Shaping a nanobody against gliding motility protein GldC

This site on GldC, a gliding motility protein from Bacteroidota, poses a problem of mixed chemistry. An aspartate-rich loop lies beside strands with nonpolar side chains, and a helix presents both acidic and basic groups. A binder has to cover the greasy parts while replacing the water it strips from the polar ones.

The target sequence is: MSNETNNEIVKSSQIRFNVMLDKENLPVQIQWDADDADVDGLQESKAVILSLWDGLQQNALRIDLWTKDMNVEEMNLFMFQTLSTLGDTYERATNNPELAKEIREFAHHFGYKAEVFGPDHVH

The starting nanobody is: QVQLAESGGGLVQPGGSLRLSCSASGGSFSLMDFGWYRQAPGKQRELVASIGALIFGGTNYADSVKGRFTISRDNVEKRVYLEMNNLKPEDTAVYYCNAIYYAEKYWGQGTQVTVSS

This is the structural model for those sequences.
Amino acid sequence: MSNETNNEIVKSSQIRFNVMLDKENLPVQIQWDADDADVDGLQESKAVILSLWDGLQQNALRIDLWTKDMNVEEMNLFMFQTLSTLGDTYERATNNPELAKEIREFAHHFGYKAEVFGPDHVH
Amino acid sequence: QVQLAESGGGLVQPGGSLRLSCSASGGSFSLMDFGWYRQAPGKQRELVASIGALIFGGTNYADSVKGRFTISRDNVEKRVYLEMNNLKPEDTAVYYCNAIYYAEKYWGQGTQVTVSS
Repeated sequence: MSNETNNEIVKSSQIRFNVMLDKENLPVQIQWDADDADVDGLQESKAVILSLWDGLQQNALRIDLWTKDMNVEEMNLFMFQTLSTLGDTYERATNNPELAKEIREFAHHFGYKAEVFGPDHVH
Repeated sequence: QVQLAESGGGLVQPGGSLRLSCSASGGSFSLMDFGWYRQAPGKQRELVASIGALIFGGTNYADSVKGRFTISRDNVEKRVYLEMNNLKPEDTAVYYCNAIYYAEKYWGQGTQVTVSS
């Protein structure tokens, strides 16, 4: 993957985040857009989790933020959905469905413990 | 809500080719991750090919189809394609289009591909 026959750069594309702060430097609004997204204007978000892989040092830099009106219930749901979709990302990136399934199963365990499913799905 | 519809399945002889198409509506197409899965009778559904969101072009293939199948997307026409060449009897299955969008998975109804000698 890192050694292509032709590594010429022919285009760049940006993903951008705006973080608006109150007088105490707490995030109160997060906006984002991307050059090639088919959305109309800046999009709103209450939370962002970024994991930036440094291939040379083989470690991940985390940049995580959320607006001050993000409550625990929303954070639990956001975390559940993040964990669950990491399983999907892993399967697509590695073609390892068994380990991806384990990630998704843990996500469901977390969701159960954090009570994100509502009464019909607690069991 | 996102709706997916597959087309292009059919009966083909070994060595033949087919092109599957999946149309997507009800969301921001460019922000969807897509995959083609297949399920043969008595077997588990398996990922065949995937393609990432936006224009970043990240494709991945199951080893069994690498070099023979090509996934692509057209963000203007809001379609995902699977070009299948040099088809083999073991490629016989129902093929499903899959999208992941805002932590939800969406599936089409499937299209039958039959490779018969």

All structures and binding effects here are a prediction model's estimates, not measurements. Residues are numbered sequentially along each chain, not by an antibody scheme. Each design is made from the best one so far, called the template.

We begin in CDR3, where the A103G swap decreases the binder's predicted affinity. Alanine rests against target Q81, whereas glycine only grazes Q81 and T85. The methyl group probably fills a little space against the helix, and it may also restrain the loop. Alanine stays.

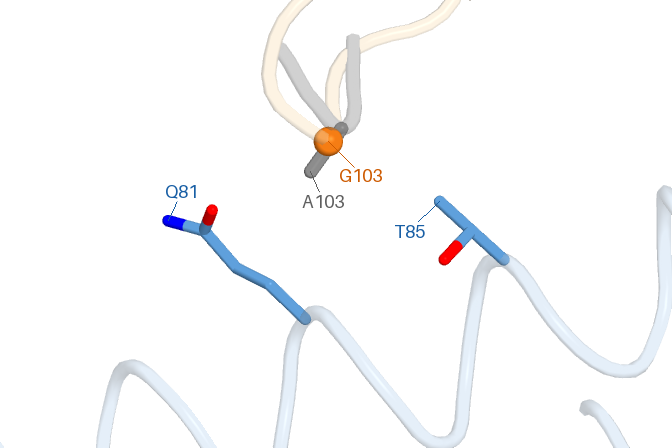
A103G beside target Q81 and T85, with the old side chain gray, the new one orange and target residues blue. Each close-up shows one of several predicted models, with close polar atoms joined by dashes; some don't hold up in repeat predictions, and the text doesn't count them.

Compared with the template, the binder carrying Y102H shows essentially no change in predicted affinity. Either ring at this CDR3 position makes only marginal contact with target Q81, so there seems little to gain or lose. The template keeps tyrosine.

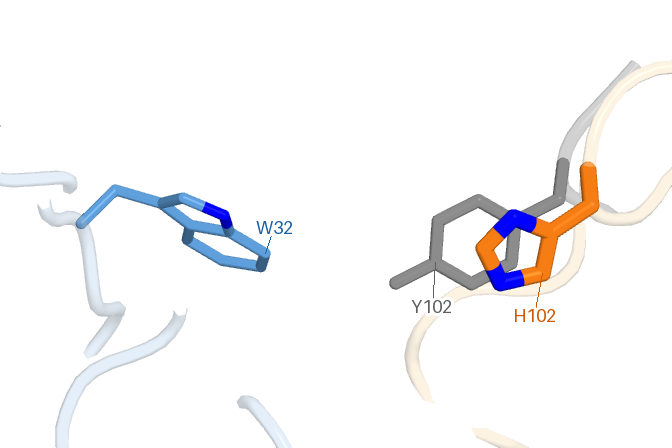
Y102H, shown with target W32.

The next design, K105H in CDR3, is predicted to be a better binder. Lysine forms a salt bridge with target D88 but also lies near the positive charge of target R104. Histidine sits against D88 and hydrogen bonds to it. Being mostly neutral, it plausibly holds the acid without repelling the arginine. K105H enters the template.

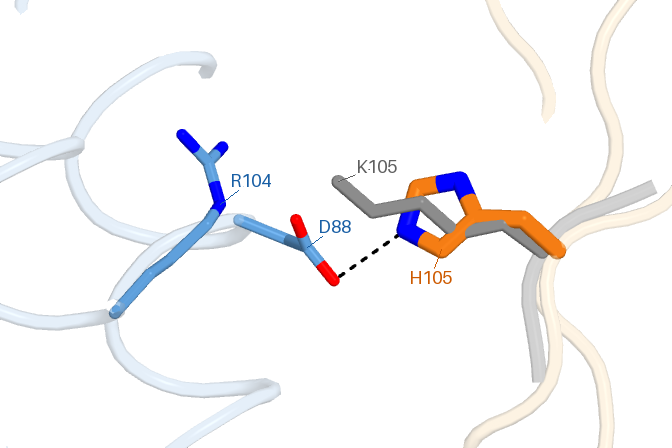
K105H with target D88 and R104.

D33G, in CDR1, pushes predicted binding downward. The aspartate forms a salt bridge with target R92 in the starting model, but in this template it hardly reaches R92, and glycine is no different. Binder I55 even gains contact with target S13. The contacts do not explain the loss, and D33 stays.

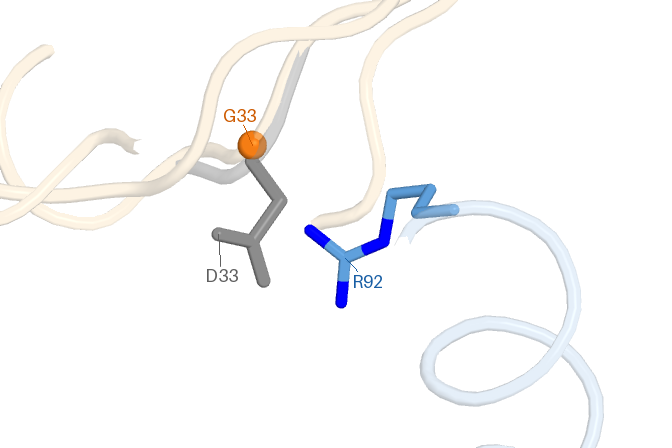
D33G with target R92.

Also within CDR1, the S30Y swap decreases computed affinity. Serine ties down target D38 with hydrogen bonds involving both backbone and side chain. Tyrosine lies across target D36, A37 and D38 but makes none of those bonds. Broader coverage is apparently a poor trade for close polar pairing, so serine is kept.

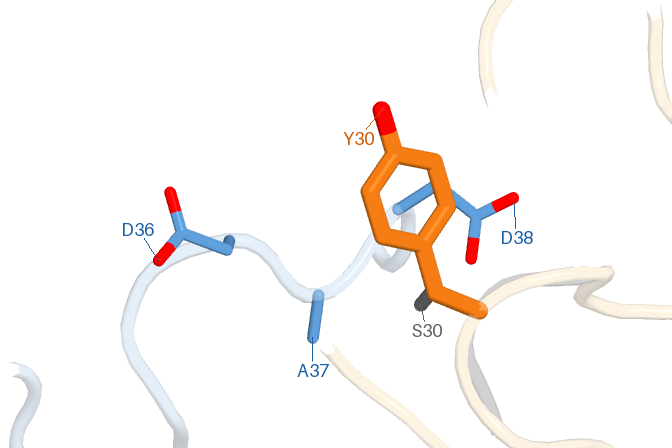
S30Y with target D36, A37 and D38.

Relative to the template, the binder carrying S50Q in CDR2 shows a gain in predicted affinity. Both side chains lean on target R92, and the differences appear nearby. The backbone of binder G58 now bonds to R92, while binder N60 moves its hydrogen bond from the backbone of R92 to that of target E91 and settles against target N95. Binder L47 loses touch with R92. The longer glutamine may reseat this region on the helix end. S50Q is carried forward.

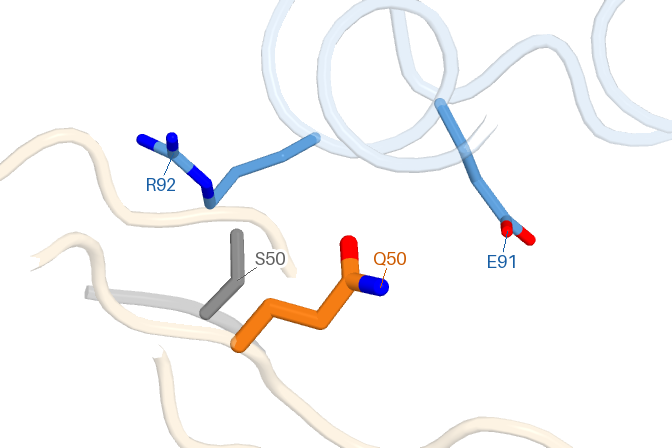
S50Q with target E91 and R92.

The combination I51L+L54Y+Y102W is expected to bind better. Binder positions 51 and 102 only brush target R92 and Q81, respectively, before and after. At position 54 in CDR2, leucine touches just target A37, whereas tyrosine lies against I15, A34, D36 and A37 and hydrogen bonds to S13 and the backbone of D35 and D36. Binder S28 gains a bond to the backbone of target D38, though binder L31, F56 and G58 give up contacts.

A ring tipped with a hydroxyl suits this partly greasy, partly polar patch, but the swaps arrive together and none can be credited alone. All three join the template.

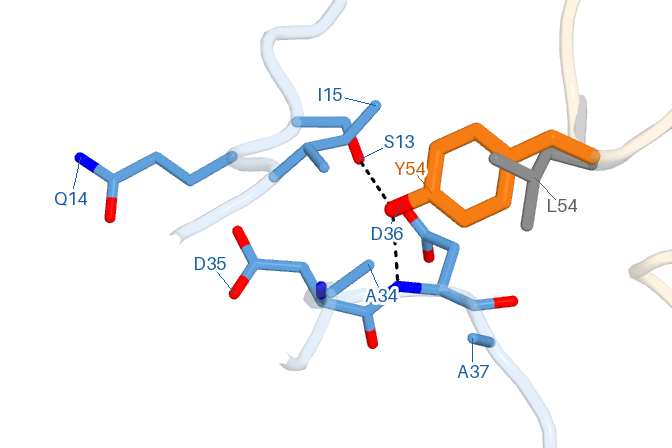
L54Y with target S13, Q14, I15 and A34 through A37.

S30F pushes modelled binding downward. Phenylalanine rests on target D38 and keeps the bond made by the binder's backbone, but serine's other hydrogen bonds disappear. As with tyrosine, a ring seems unable to stand in for a small hydroxyl-bearing side chain. The template is unchanged.

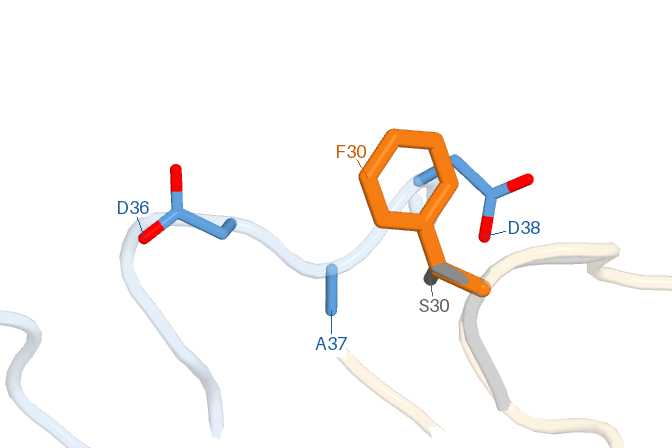
S30F with target D36, A37 and D38.

Returning to serine with Q50S greatly decreases the binder's predicted affinity. In this template, glutamine both touches target R92 and hydrogen bonds to its backbone, and serine loses that bond. Binder N60 shifts its bonding from the backbone of target E91 to those of R92 and A93, and no longer nestles against R92 and N95. Both directions of this swap suggest that glutamine's reach matters, and Q50 stays.

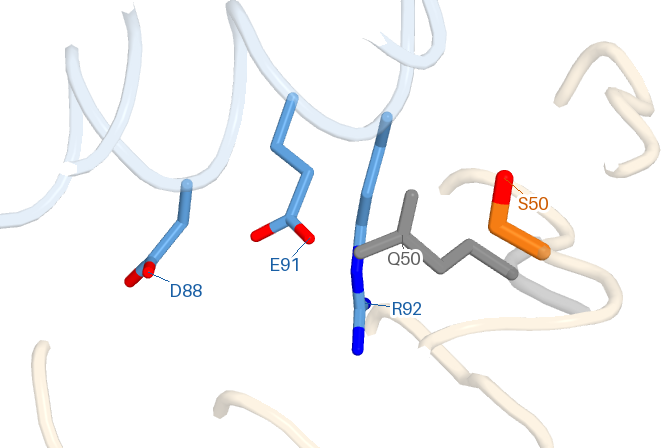
Q50S with target D88, E91 and R92.

Against the template, the binder carrying F29Y in CDR1 shows about the same computed affinity. Both residues bond to target D38 through their own backbone, which presumably leaves the added hydroxyl with little to do. Phenylalanine is retained.

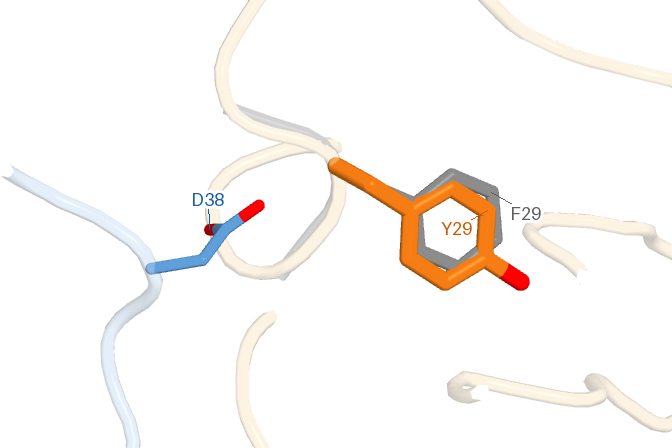
F29Y with target D38.

G52N, in CDR2, gives what is predicted to be a much worse binder. Glycine skims target R92, and asparagine finds no stable partner. In the binder's framework, N60 loses its hold on target E91 and N95, and D63 loses a hydrogen bond to N95. Perhaps the loop needs glycine's small size or backbone freedom to position its neighbours. The swap is dropped.

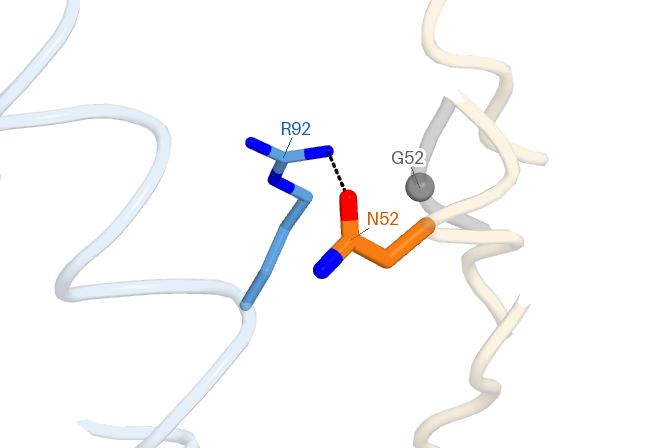
G52N with target R92.

S30L moves expected binding downward. Leucine behaves like phenylalanine, touching target D38 and keeping only the bond from the binder's backbone. The trouble with all three replacements is therefore probably bulk and lost hydrogen bonds, whether or not a ring is present. Serine remains.

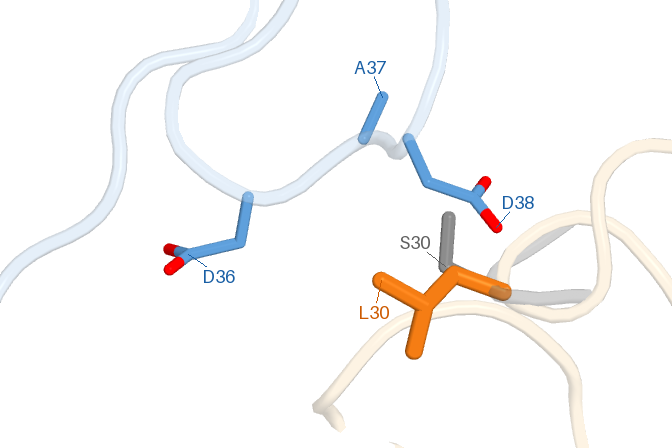
S30L with target D36, A37 and D38.

Within the binder, the F29R swap sharply decreases predicted affinity. Arginine might seem a natural partner for an acidic loop, yet it forms no salt bridge and loses the backbone bond to target D38. Binder Y54 also loses bonds to target S13 and D35, and binder I55 leaves target K11. Since tyrosine is tolerated, an aromatic ring here may support the shape of the binding loops. F29 stays.

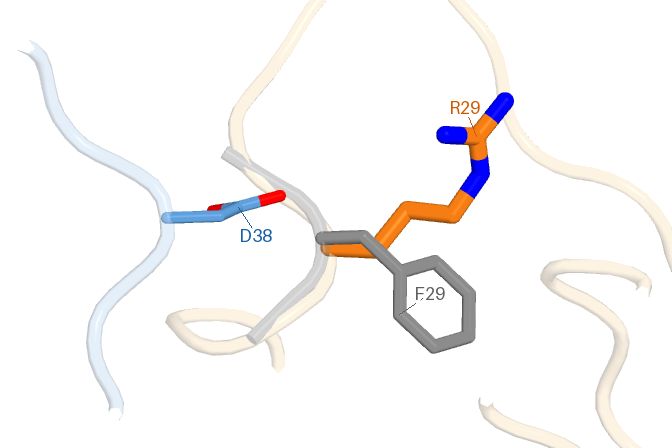
F29R with target D38.

In comparison to the template, the binder carrying I55F in CDR2 shows a large loss of modelled affinity. Isoleucine fits against target K11 and D36, while phenylalanine lies on S13 and I15 instead. Binder Y54 loses its contacts with those same two residues, and binder S30 loses its backbone bond to target D38 while gaining a bond to the D36 backbone. The new ring appears to compete with its neighbour for space, and isoleucine is kept.

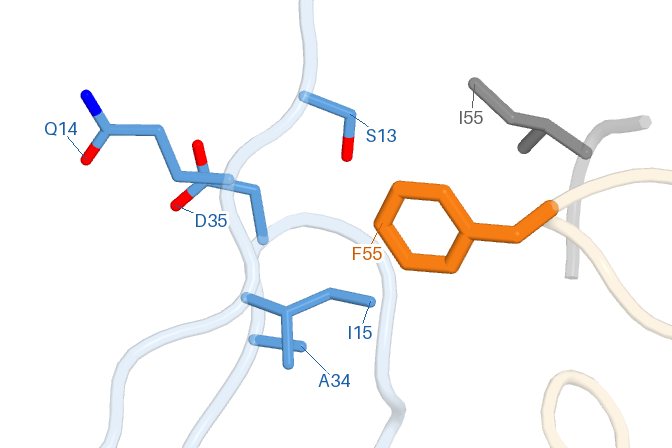
I55F with target S13, Q14, I15, A34 and D35, the old binder laid onto the new pose.

The design F29Y+D33S+Y54R is predicted to bind far more weakly. Arginine forms a salt bridge with target D36, but it sits near the like charge of target K11 and gives up most of tyrosine's network. Binder Y29 loses the backbone bond to target D38, position 33 still scarcely meets target R92, and binder S30, Q50 and I55 all lose contacts. F29Y alone is neutral, so suspicion falls on Y54R, although D33S or the combination could contribute. None is adopted.

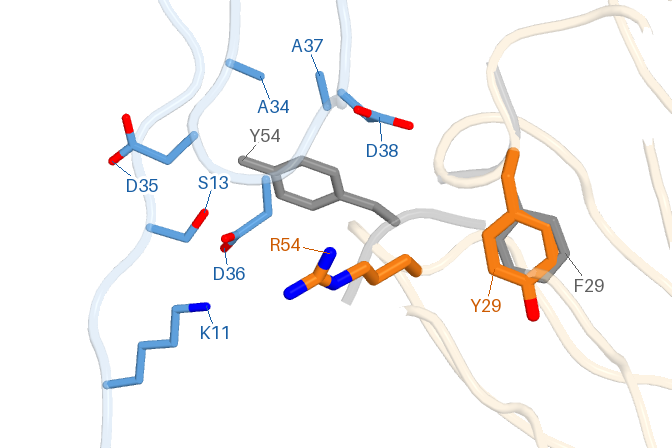
Y54R and F29Y with target K11, S13 and A34 through D38.

F56M, in CDR2, pushes predicted binding downward. Phenylalanine covers target I15, whereas methionine makes no lasting contact. Binder I55 also comes away from target K11, though binder L31 picks up target A37. A rigid ring probably covers this nonpolar spot better than a flexible chain does. F56 stays.

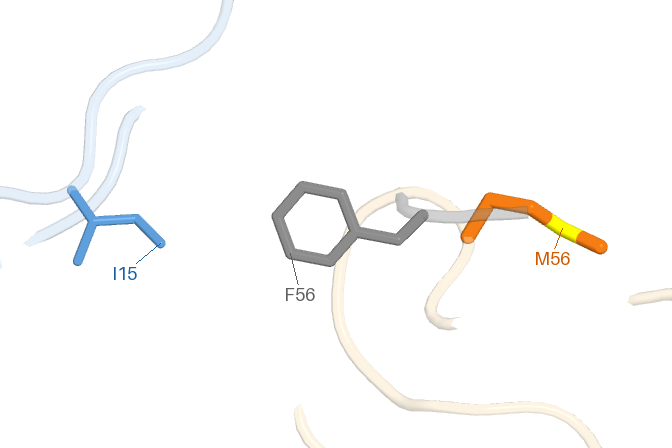
F56M with target I15.

The best design overall carries S50Q+I51L+L54Y+Y102W+K105H. It is predicted to bind far better than the starting nanobody, and its interface is modelled with confidence.

Its sequence is: QVQLAESGGGLVQPGGSLRLSCSASGGSFSLMDFGWYRQAPGKQRELVAQLGAYIFGGTNYADSVKGRFTISRDNVEKRVYLEMNNLKPEDTAVYYCNAIYWAEHYWGQGTQVTVSS

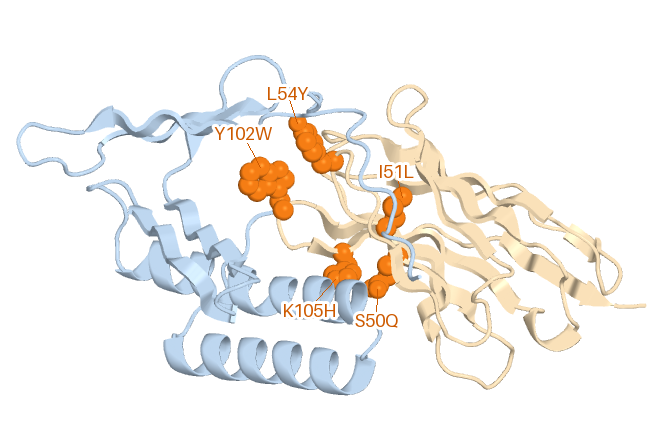
The whole final complex, with the target pale blue, the binder pale orange and the side chains that differ from the start as orange spheres.

What does this target want from a binder? At its acidic loop and adjoining strands, the predictions favor a small hydrogen-bonding serine at binder position 30, facing target D38, with an aromatic residue at 29. They also favor a binder cluster of tyrosine at 54, a branched aliphatic side chain at 55 and a ring at 56, though the tyrosine is never tested alone. Along the helix, they favor glutamine at binder position 50 against target R92, glycine at 52, alanine at 103 against target Q81, and histidine at 105 beside target D88. Binder D33 is worth keeping, and framework residues N60, Y61 and D63 hold target N95.

The predictions argue against bulk at binder positions 30, 52 and 55, and against trimming the side chains at 33, 50 and 103. They also caution against adding positive charge simply because the site is acidic, since target K11 and R104 lie close to the acids, and the favored partners here are mostly neutral hydrogen-bonding groups.